Q: The target is a BTB domain-containing protein from Rhizophagus.

Target sequence: MSKQFFPNLSQNYIEILNDDEYYDITIEVGEDPNVKIFRSHMIILYYRSPFLRRTLASNKKNDNGVLSHVKLPNISPDIFQIILKYIYGGVISLNEQEPSKILKVLVAADQLLLQELIDYLQTYLIENKSEWMEQYFELIYQASFQSNSLLELQQYCTSFI

Starting minibinder sequence: MTEEERIRYEELARRAASLLVRMSRLLKKYLRTGDEADERRPDELNRQFTQAEREIAEIEERN

In silico complex, binder last:
């Protein structure tokens, strides 16, 4: 099941992302050889990602009305595509995603300070995927202790020990 | 959807689009100038924009 935070309204924003019109920021995602440039809209990113808000604010006076550019080397392009759909439209689709990919989305959401998505993915995993969580315990354990914001996963993992 | 809801929905969509354009221009001004007084205006419009989005979502849920 996909989760929609703003059901039909969200589809209009996703269409803006795909239409590639009136973009005013580029986001370089990943590291060589797996790098992709995403064309995006500053007003959306600024008000929907606290991390990007801080990044853009720290670059004041450097933008001079010209296209802004941000680098995110620690997120892969396929994960960032999923994150952008969430940022633009409040939509996250988990139904056909591999278990490791879901965890990578959670880690990226944590890096971008997307608290509602962080909370949702942790609850989703704990409530709906306990067998999957046990099968991938080592991976989840290592990821959960890289960040204080993954507290629900940390508590879940310690209950197994 | 009733005709009244359709009319309100279209009004809200136009309002949200107008707010988004104004917010974007004012945000770019703030980021260019660095003047903290310029941050308040796009933040205020974002609150209005968010309220319009919430009302749109409520109409969609009823239909």
């Amino acid at each position: 099941m996909s989760k929609q935070f703003f059901p039909n309204l969200s589809q209009n924003y996703i269409e803006i992302l795909n239409d590639d019109e009136y973009y005013d920021i580029t986001i370089e995602v990943g590291e060589d050889p797996n790098v992709k440039i995403f064309r995006s809209h500053m007003i959306i990113l600024y008000y929907r990602s606290p991390f990007l808000r801080r990044t853009l604010a720290s670059n004041k006076k450097n933008d001079n009305g010209v296209l802004s550019h941000v680098k995110l080397p620690n997120i892969s392009p396929d994960i960032f595509q999923i994150i952008l759909k969430y940022i633009y439209g409040g939509v996250i689709s988990l139904n056909e995603q591999e278990p490791s990919k879901i965890l990578k989305v959670l880690v990226a959401a944590d890096q971008l300070l997307l608290q509602e998505l962080i909370d949702y993915l942790q609850t989703y995993l704990i409530e709906n995927k306990s067998e999957w969580m046990e099968q991938y315990f080592e991976l989840i354990y290592q990821a959960s202790f890289q960040s204080n914001s993954l507290l629900e996963l940390q508590q879940y993992c310690t209950s197994f020990i | 959807m009733t005709e009244e809801e359709r009319i309100r929905y279209e009004e809200l969509a136009r309002r949200a689009a107008s707010l988004l354009v104004r917010m974007s221009r004012l945000l770019k001004k703030y980021l260019r100038t660095g003047d903290e007084a310029d941050e308040r205006r796009p933040d205020e419009l974002n609150r209005q924009f968010t309220q319009a989005e919430r009302e749109i979502a409520e109409i969609e849920e009823r239909n």

A: All structures and outcomes here come from computation, and none from experiment.

Q: What does L31M do to the starting binder?

A: It is predicted to bind better. Leucine lies against the target's M42 and L56 and makes a backbone hydrogen bond with K61. Methionine keeps these and also reaches target K60, probably because it is longer and more flexible. This design becomes the template, the best so far, on which trials are built and against which they are compared.

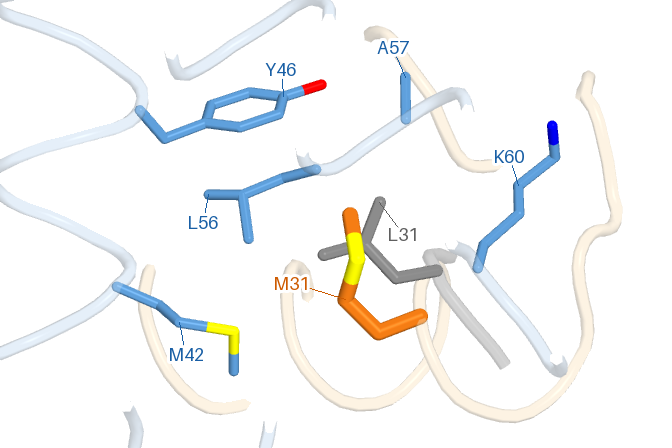
L31M near target M42, Y46, L56, A57 and K60, with the old side chain gray, the new one orange and the target's residues blue. Dashes in these pictures mark polar contacts in a single prediction; the text goes by what most predictions agree on, which may be fewer bonds.

Q: What about S24K+G34Q?

A: The pair ranks far worse. In the template, S24 on the first helix rests against target I43, while G34 in the loop only grazes target K60 and K61. The variant cannot be placed reliably on the target, so its contacts are unknown. Either larger side chain might crowd the interface.

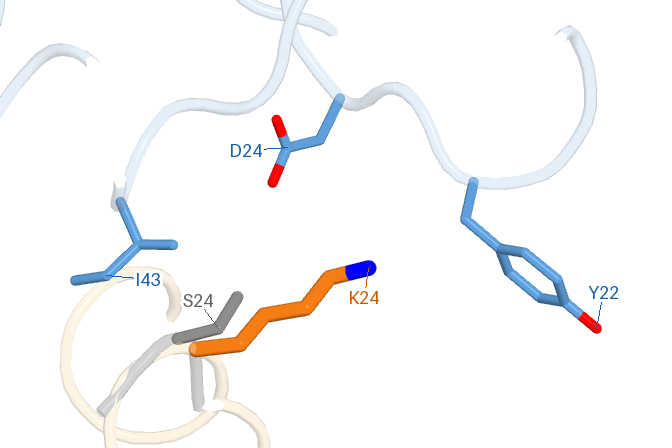
S24K overlaid on the template's pose, with target Y22, D24 and I43.

Q: How does M31L+E39K fare?

A: The predicted effect is negative. Leucine keeps target M42 but loses L56, K60 and K61. On the second helix, E39 hydrogen-bonds to target Y46 and forms a salt bridge with R53, whereas lysine merely brushes Y46. Both the poorer packing and the reversed charge could contribute.

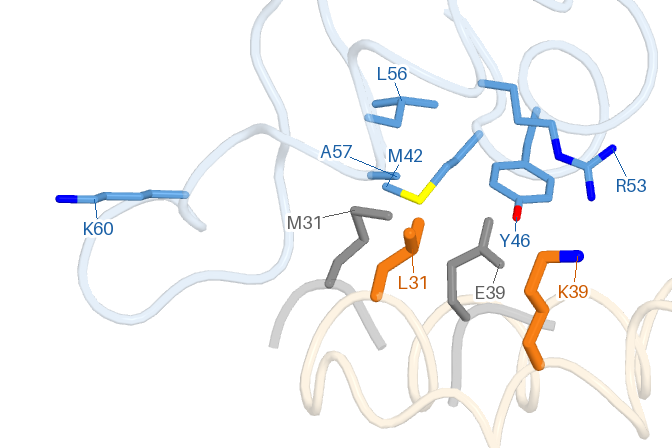
M31L+E39K with target M42, Y46, R53, L56, A57 and K60.

Q: And E10R+T33A?

A: It is predicted to bind much worse, and no dependable binding arrangement emerges. The binder's E10 hardly meets target F6, and its T33 hardly meets target K61. Such marginal contacts do not explain so large a drop.

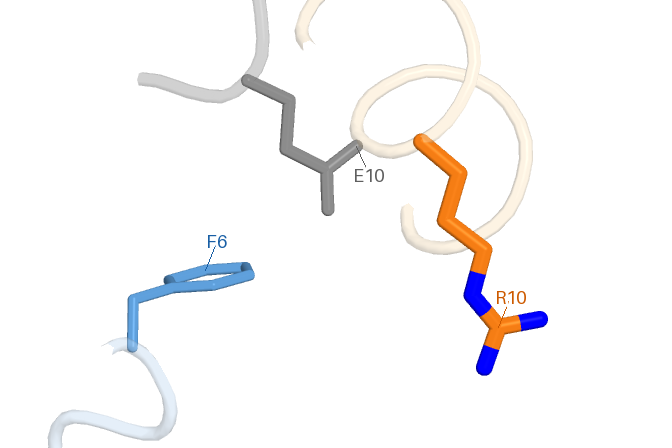
E10R superimposed on the template's pose, beside target F6.

Q: What happens with M31L+N46Y?

A: This is expected to hurt. Leucine holds on to target M42, L56 and K60 but loses the backbone hydrogen bond with K61. The binder's new tyrosine lies against target Y47, as the asparagine did, so its ring finds no new partner. Elsewhere, binder M23 leaves target Y47, and hydrogen bonds to the backbone of target P7 and L9 disappear.

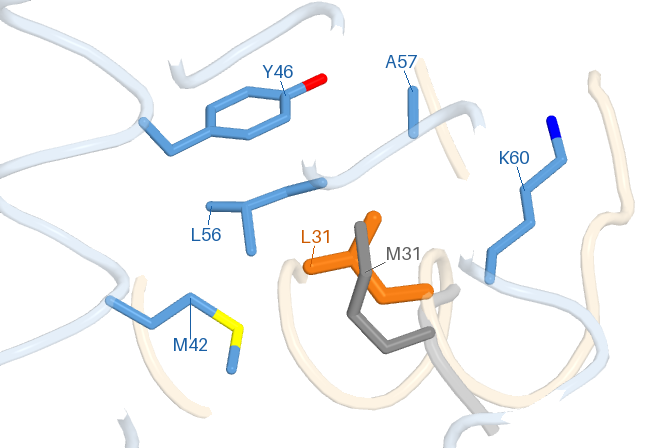
M31L among target M42, Y46, L56, A57 and K60.

Q: What is the outcome of R6W+E60Q?

A: It ranks about the same, and the template stays. Binder R6 leans on target F6, whereas tryptophan finds no lasting partner. Binder E60 touches target N8 and hydrogen-bonds to the backbone of L9, while glutamine only skims both. These contacts seem to contribute little.

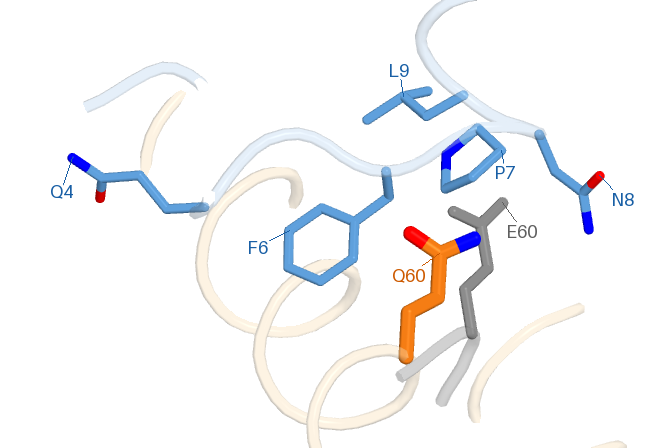
E60Q with target Q4, F6, P7, N8 and L9.

Q: Next comes E36D+E39K.

A: The pair is predicted to bind worse. Binder E36 forms a salt bridge with target K60, which the shorter aspartate scarcely reaches. Lysine at 39 gives up the bonds to target Y46 and R53 and puts a positive charge near that arginine. This basic patch probably suits glutamates, though the two effects cannot be separated.

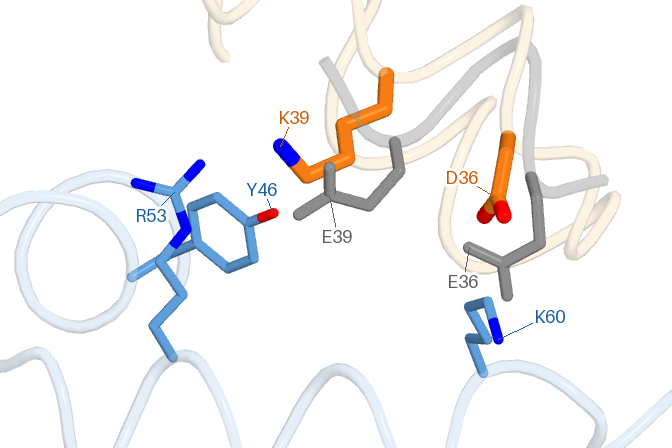
E36D+E39K with target Y46, R53 and K60.

Q: What does R6Q+I56L do?

A: The predicted effect is neutral, so neither substitution is kept. Glutamine loses the arginine's contact with target F6, again suggesting that it is dispensable. At binder position 56, leucine sits against target L9 just as isoleucine does, as might be expected for hydrophobic side chains of equal size.

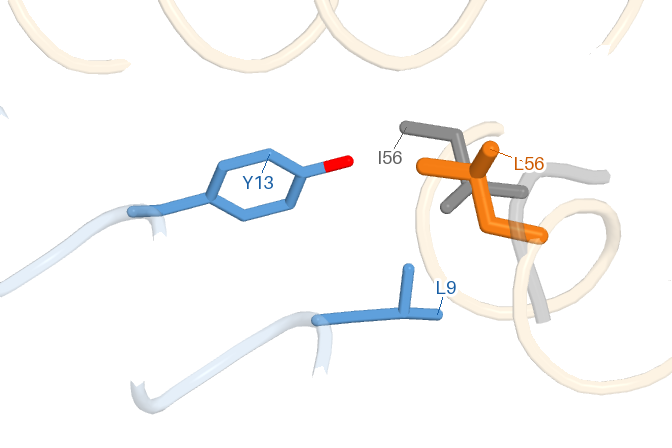
I56L beside target L9 and Y13.

Q: How about S24D+M31F?

A: It ranks better and becomes the template. Aspartate keeps the serine's contact with target I43 and adds L17, although it lies near the like charge of the target's own D24. Phenylalanine loses the backbone bond with target K61, but its broad ring adds Y46 and A57 to M42, L56 and K60. Binder K28 gains a hydrogen bond to target Y22 and binder L20 meets target Y13, while some contacts with target P7 and L9 are lost. This trial alone cannot divide the credit.

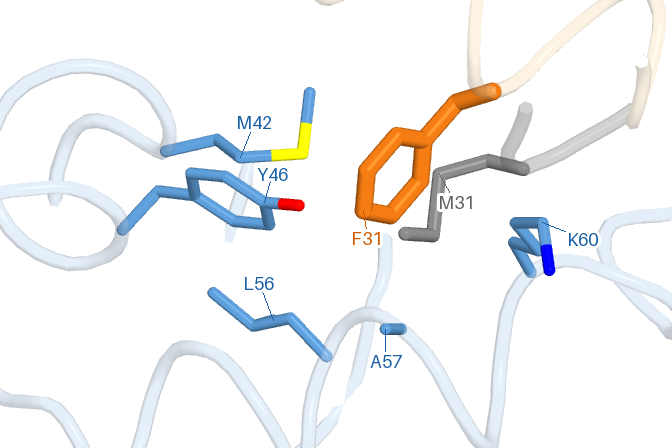
M31F with target M42, Y46, L56, A57 and K60.

Q: What does the reversion D24S show on its own?

A: The predicted effect is negative. Serine still touches target I43 but no longer L17, and binder K28 loses its hydrogen bond to target Y22. Aspartate therefore contributes in this template despite the nearby negative charge, perhaps by reaching further and by orienting K28, one helical turn away.

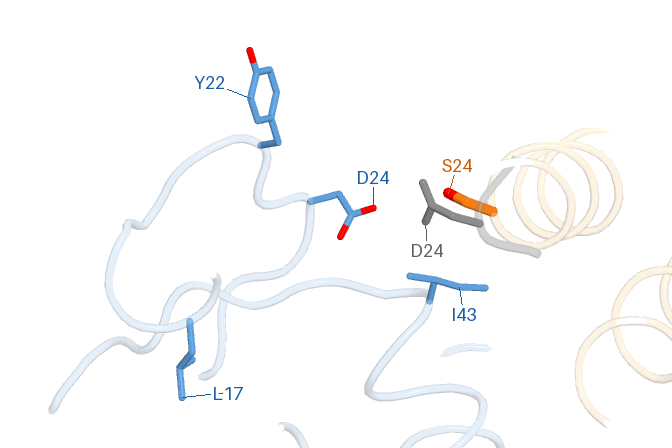
D24S with target L17, Y22, D24 and I43.

Q: And D24G+L27I?

A: It is expected to hurt badly, and the binder's position becomes too uncertain to read contacts from. Glycine removes the side chain that meets target L17 and I43, and tends to destabilize helices. Binder L27 nestles among target M42, I43 and Y46, where isoleucine, branched closer to the backbone, may fit poorly. Either could be responsible.

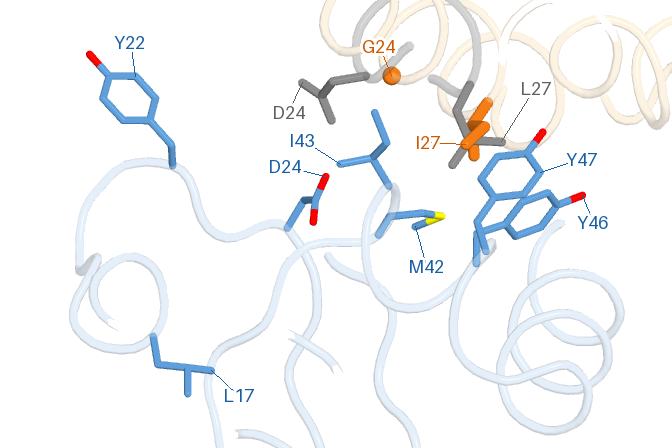
D24G+L27I with target L17, Y22, D24, M42, I43, Y46 and Y47.

Q: What follows from F31M+P42L?

A: This design is predicted to bind better and takes over as the template. Methionine gives up the ring's contacts with target M42, Y46 and A57, keeps L56 and K60, and restores the backbone bond with K61. Binder P42 offers a backbone hydrogen bond to target Y47, whereas leucine lies against both Y46 and Y47. Covering those aromatic rings and removing a proline from a helix are plausible benefits, but neither substitution is tested alone here.

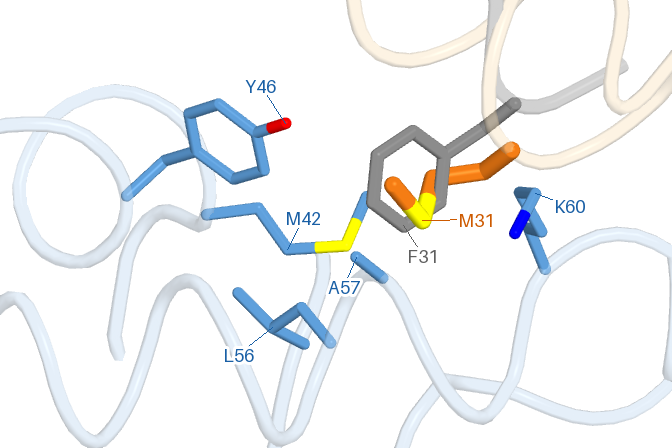
F31M near target M42, Y46, L56, A57 and K60.

Q: What does D24L do?

A: It ranks far worse. Leucine keeps target I43 but loses the aspartate's contact with L17. Binder L20 also leaves target L17, and binder M31 leaves target K60, although binder E53 picks up target L9. Removing the like charge is evidently not enough. Since serine is also tolerated here, the site may prefer a short polar side chain to a bulky hydrophobic one.

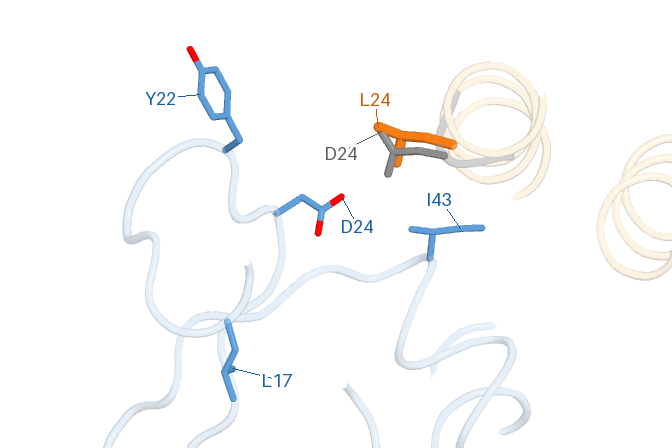
D24L beside target L17, Y22, D24 and I43.

Q: How does Y30F+M31L compare?

A: It is predicted to bind worse. Binder Y30 rests on target K60, but phenylalanine, lacking the hydroxyl, only grazes K60 and Y46. Leucine keeps target K60 and gains M42 while losing L56 and the bond with K61. The salt bridge from binder E36 to target K60 also goes. New contacts elsewhere, with target M42 and P7, apparently do not make up for the looser hold around K60.

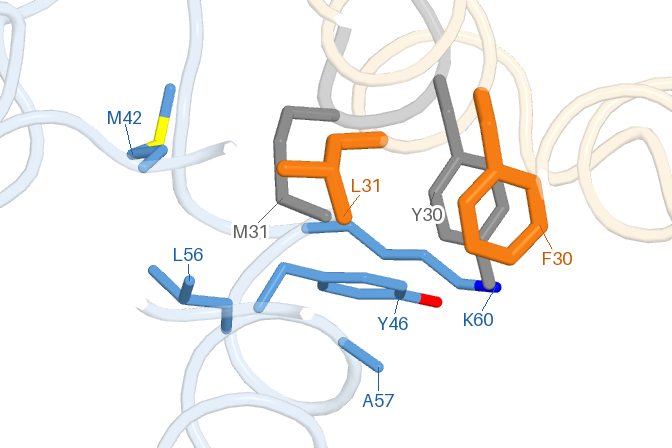
Y30F+M31L with target M42, Y46, L56, A57 and K60.

Q: What about L27F+L42V?

A: The pair is expected to hurt. Phenylalanine meets the same target residues as leucine, M42, I43 and Y46, while binder L20 loses target I43. The shorter valine at binder position 42 keeps target Y47 but loses Y46. Extra bulk at 27, reduced reach at 42, or both may be the cause.

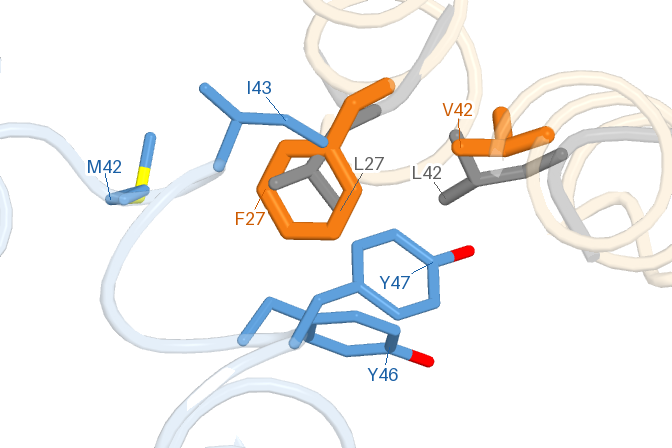
L27F+L42V with target M42, I43, Y46 and Y47.

Q: And K28M?

A: The predicted effect is strongly negative, with no trustworthy placement on the target. Binder K28 forms a salt bridge with target D24 and a hydrogen bond to Y22. Methionine has a similar shape but lacks the charged amino group, which suggests that these polar interactions anchor the helix. The lysine may also ease repulsion between the binder's D24 and the target's D24.

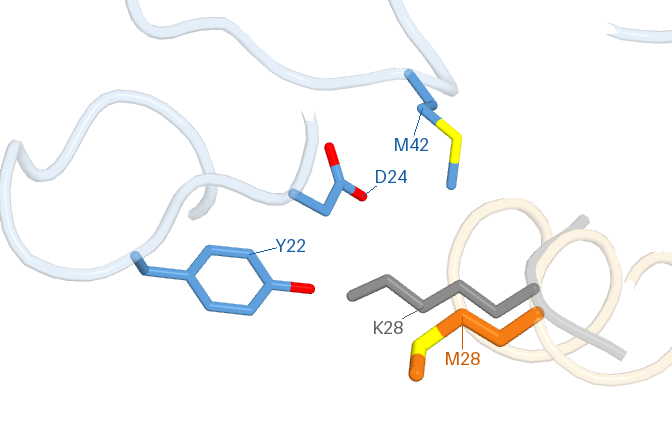
K28M laid over the template's pose, with target Y22, D24 and M42.

Q: What is the effect of E53Q?

A: The ranking is essentially unchanged, and the template stays. Binder E53 touches target P7, hydrogen-bonds to Y13 and forms a salt bridge with R48. Neutral glutamine only brushes P7, L9 and R48, while binder K28 gains a contact with target M42. This salt bridge appears to matter much less than the one made by K28.

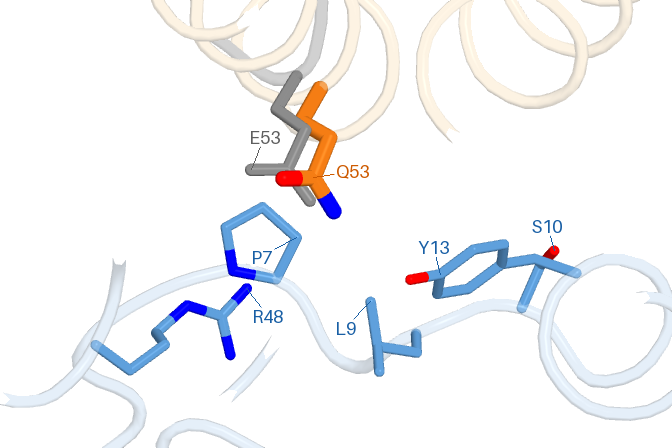
E53Q with target P7, L9, S10, Y13 and R48.

Q: How does A13M+G34W fare?

A: It ranks worse. Both small residues have only faint contact with the target, whereas methionine settles against target L9 and tryptophan against target A57 and K60. However, binder Y30 and M31 both lose target K60, and M31 also loses L56. The tryptophan may be displacing more useful contacts than it adds, though its effect is not isolated.

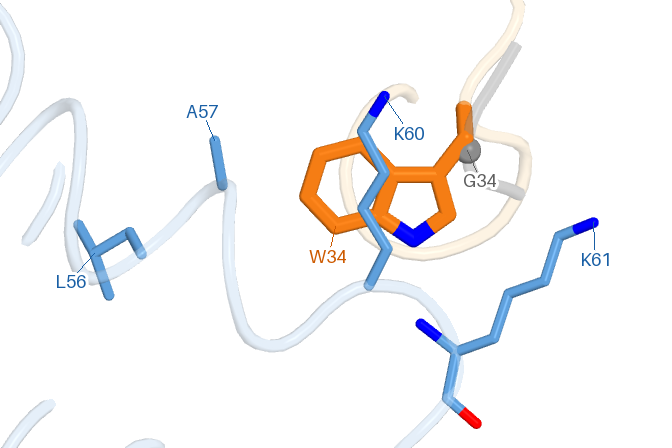
G34W with target L56, A57, K60 and K61.

Q: Which design is best overall?

A: It is the template carrying S24D+L31M+P42L relative to the start. It ranks far better than the starting binder, and its interface is predicted with confidence.

Final sequence: MTEEERIRYEELARRAASLLVRMDRLLKKYMRTGDEADERRLDELNRQFTQAEREIAEIEERN

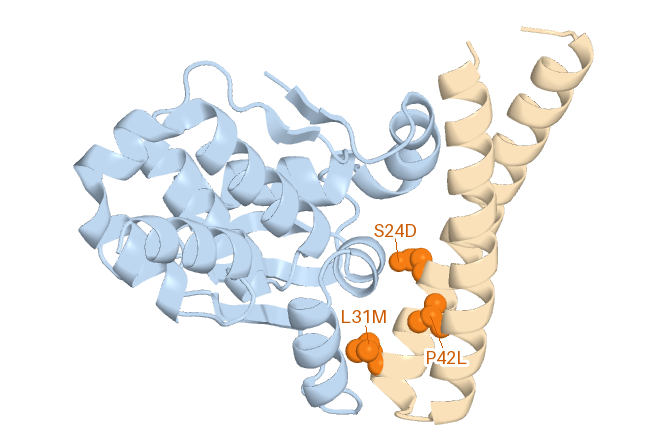
The whole final complex, with the target pale blue, the binder pale orange and the side chains that differ from the start as orange spheres.

Q: What does this target want from a binder?

A: The predictions favor a hydrophobic core with well-placed charges around it. Binder L20, M23, L27 and L42 cover the patch formed by target M42, I43, Y46 and Y47. At position 31, methionine is preferred to leucine for reaching target L56 and K60, and phenylalanine also appears in an improved design.

The clearest polar preferences are lysine at binder position 28, facing target Y22 and D24, and aspartate at 24, beside target L17 and I43. The best design also sets binder Y30 and E36 against target K60, and binder E39 and D43 against target R53, though none of these is tested alone. Binder positions 6, 53, 56 and 60 tolerate the substitutions tried.

The predictions argue against leucine at binder position 24 and removing the charge at 28. With less certainty, because they come in pairs, they also disfavor lysine at 24 or 39, glycine at 24, replacing L27, shortening L42 and enlarging G34.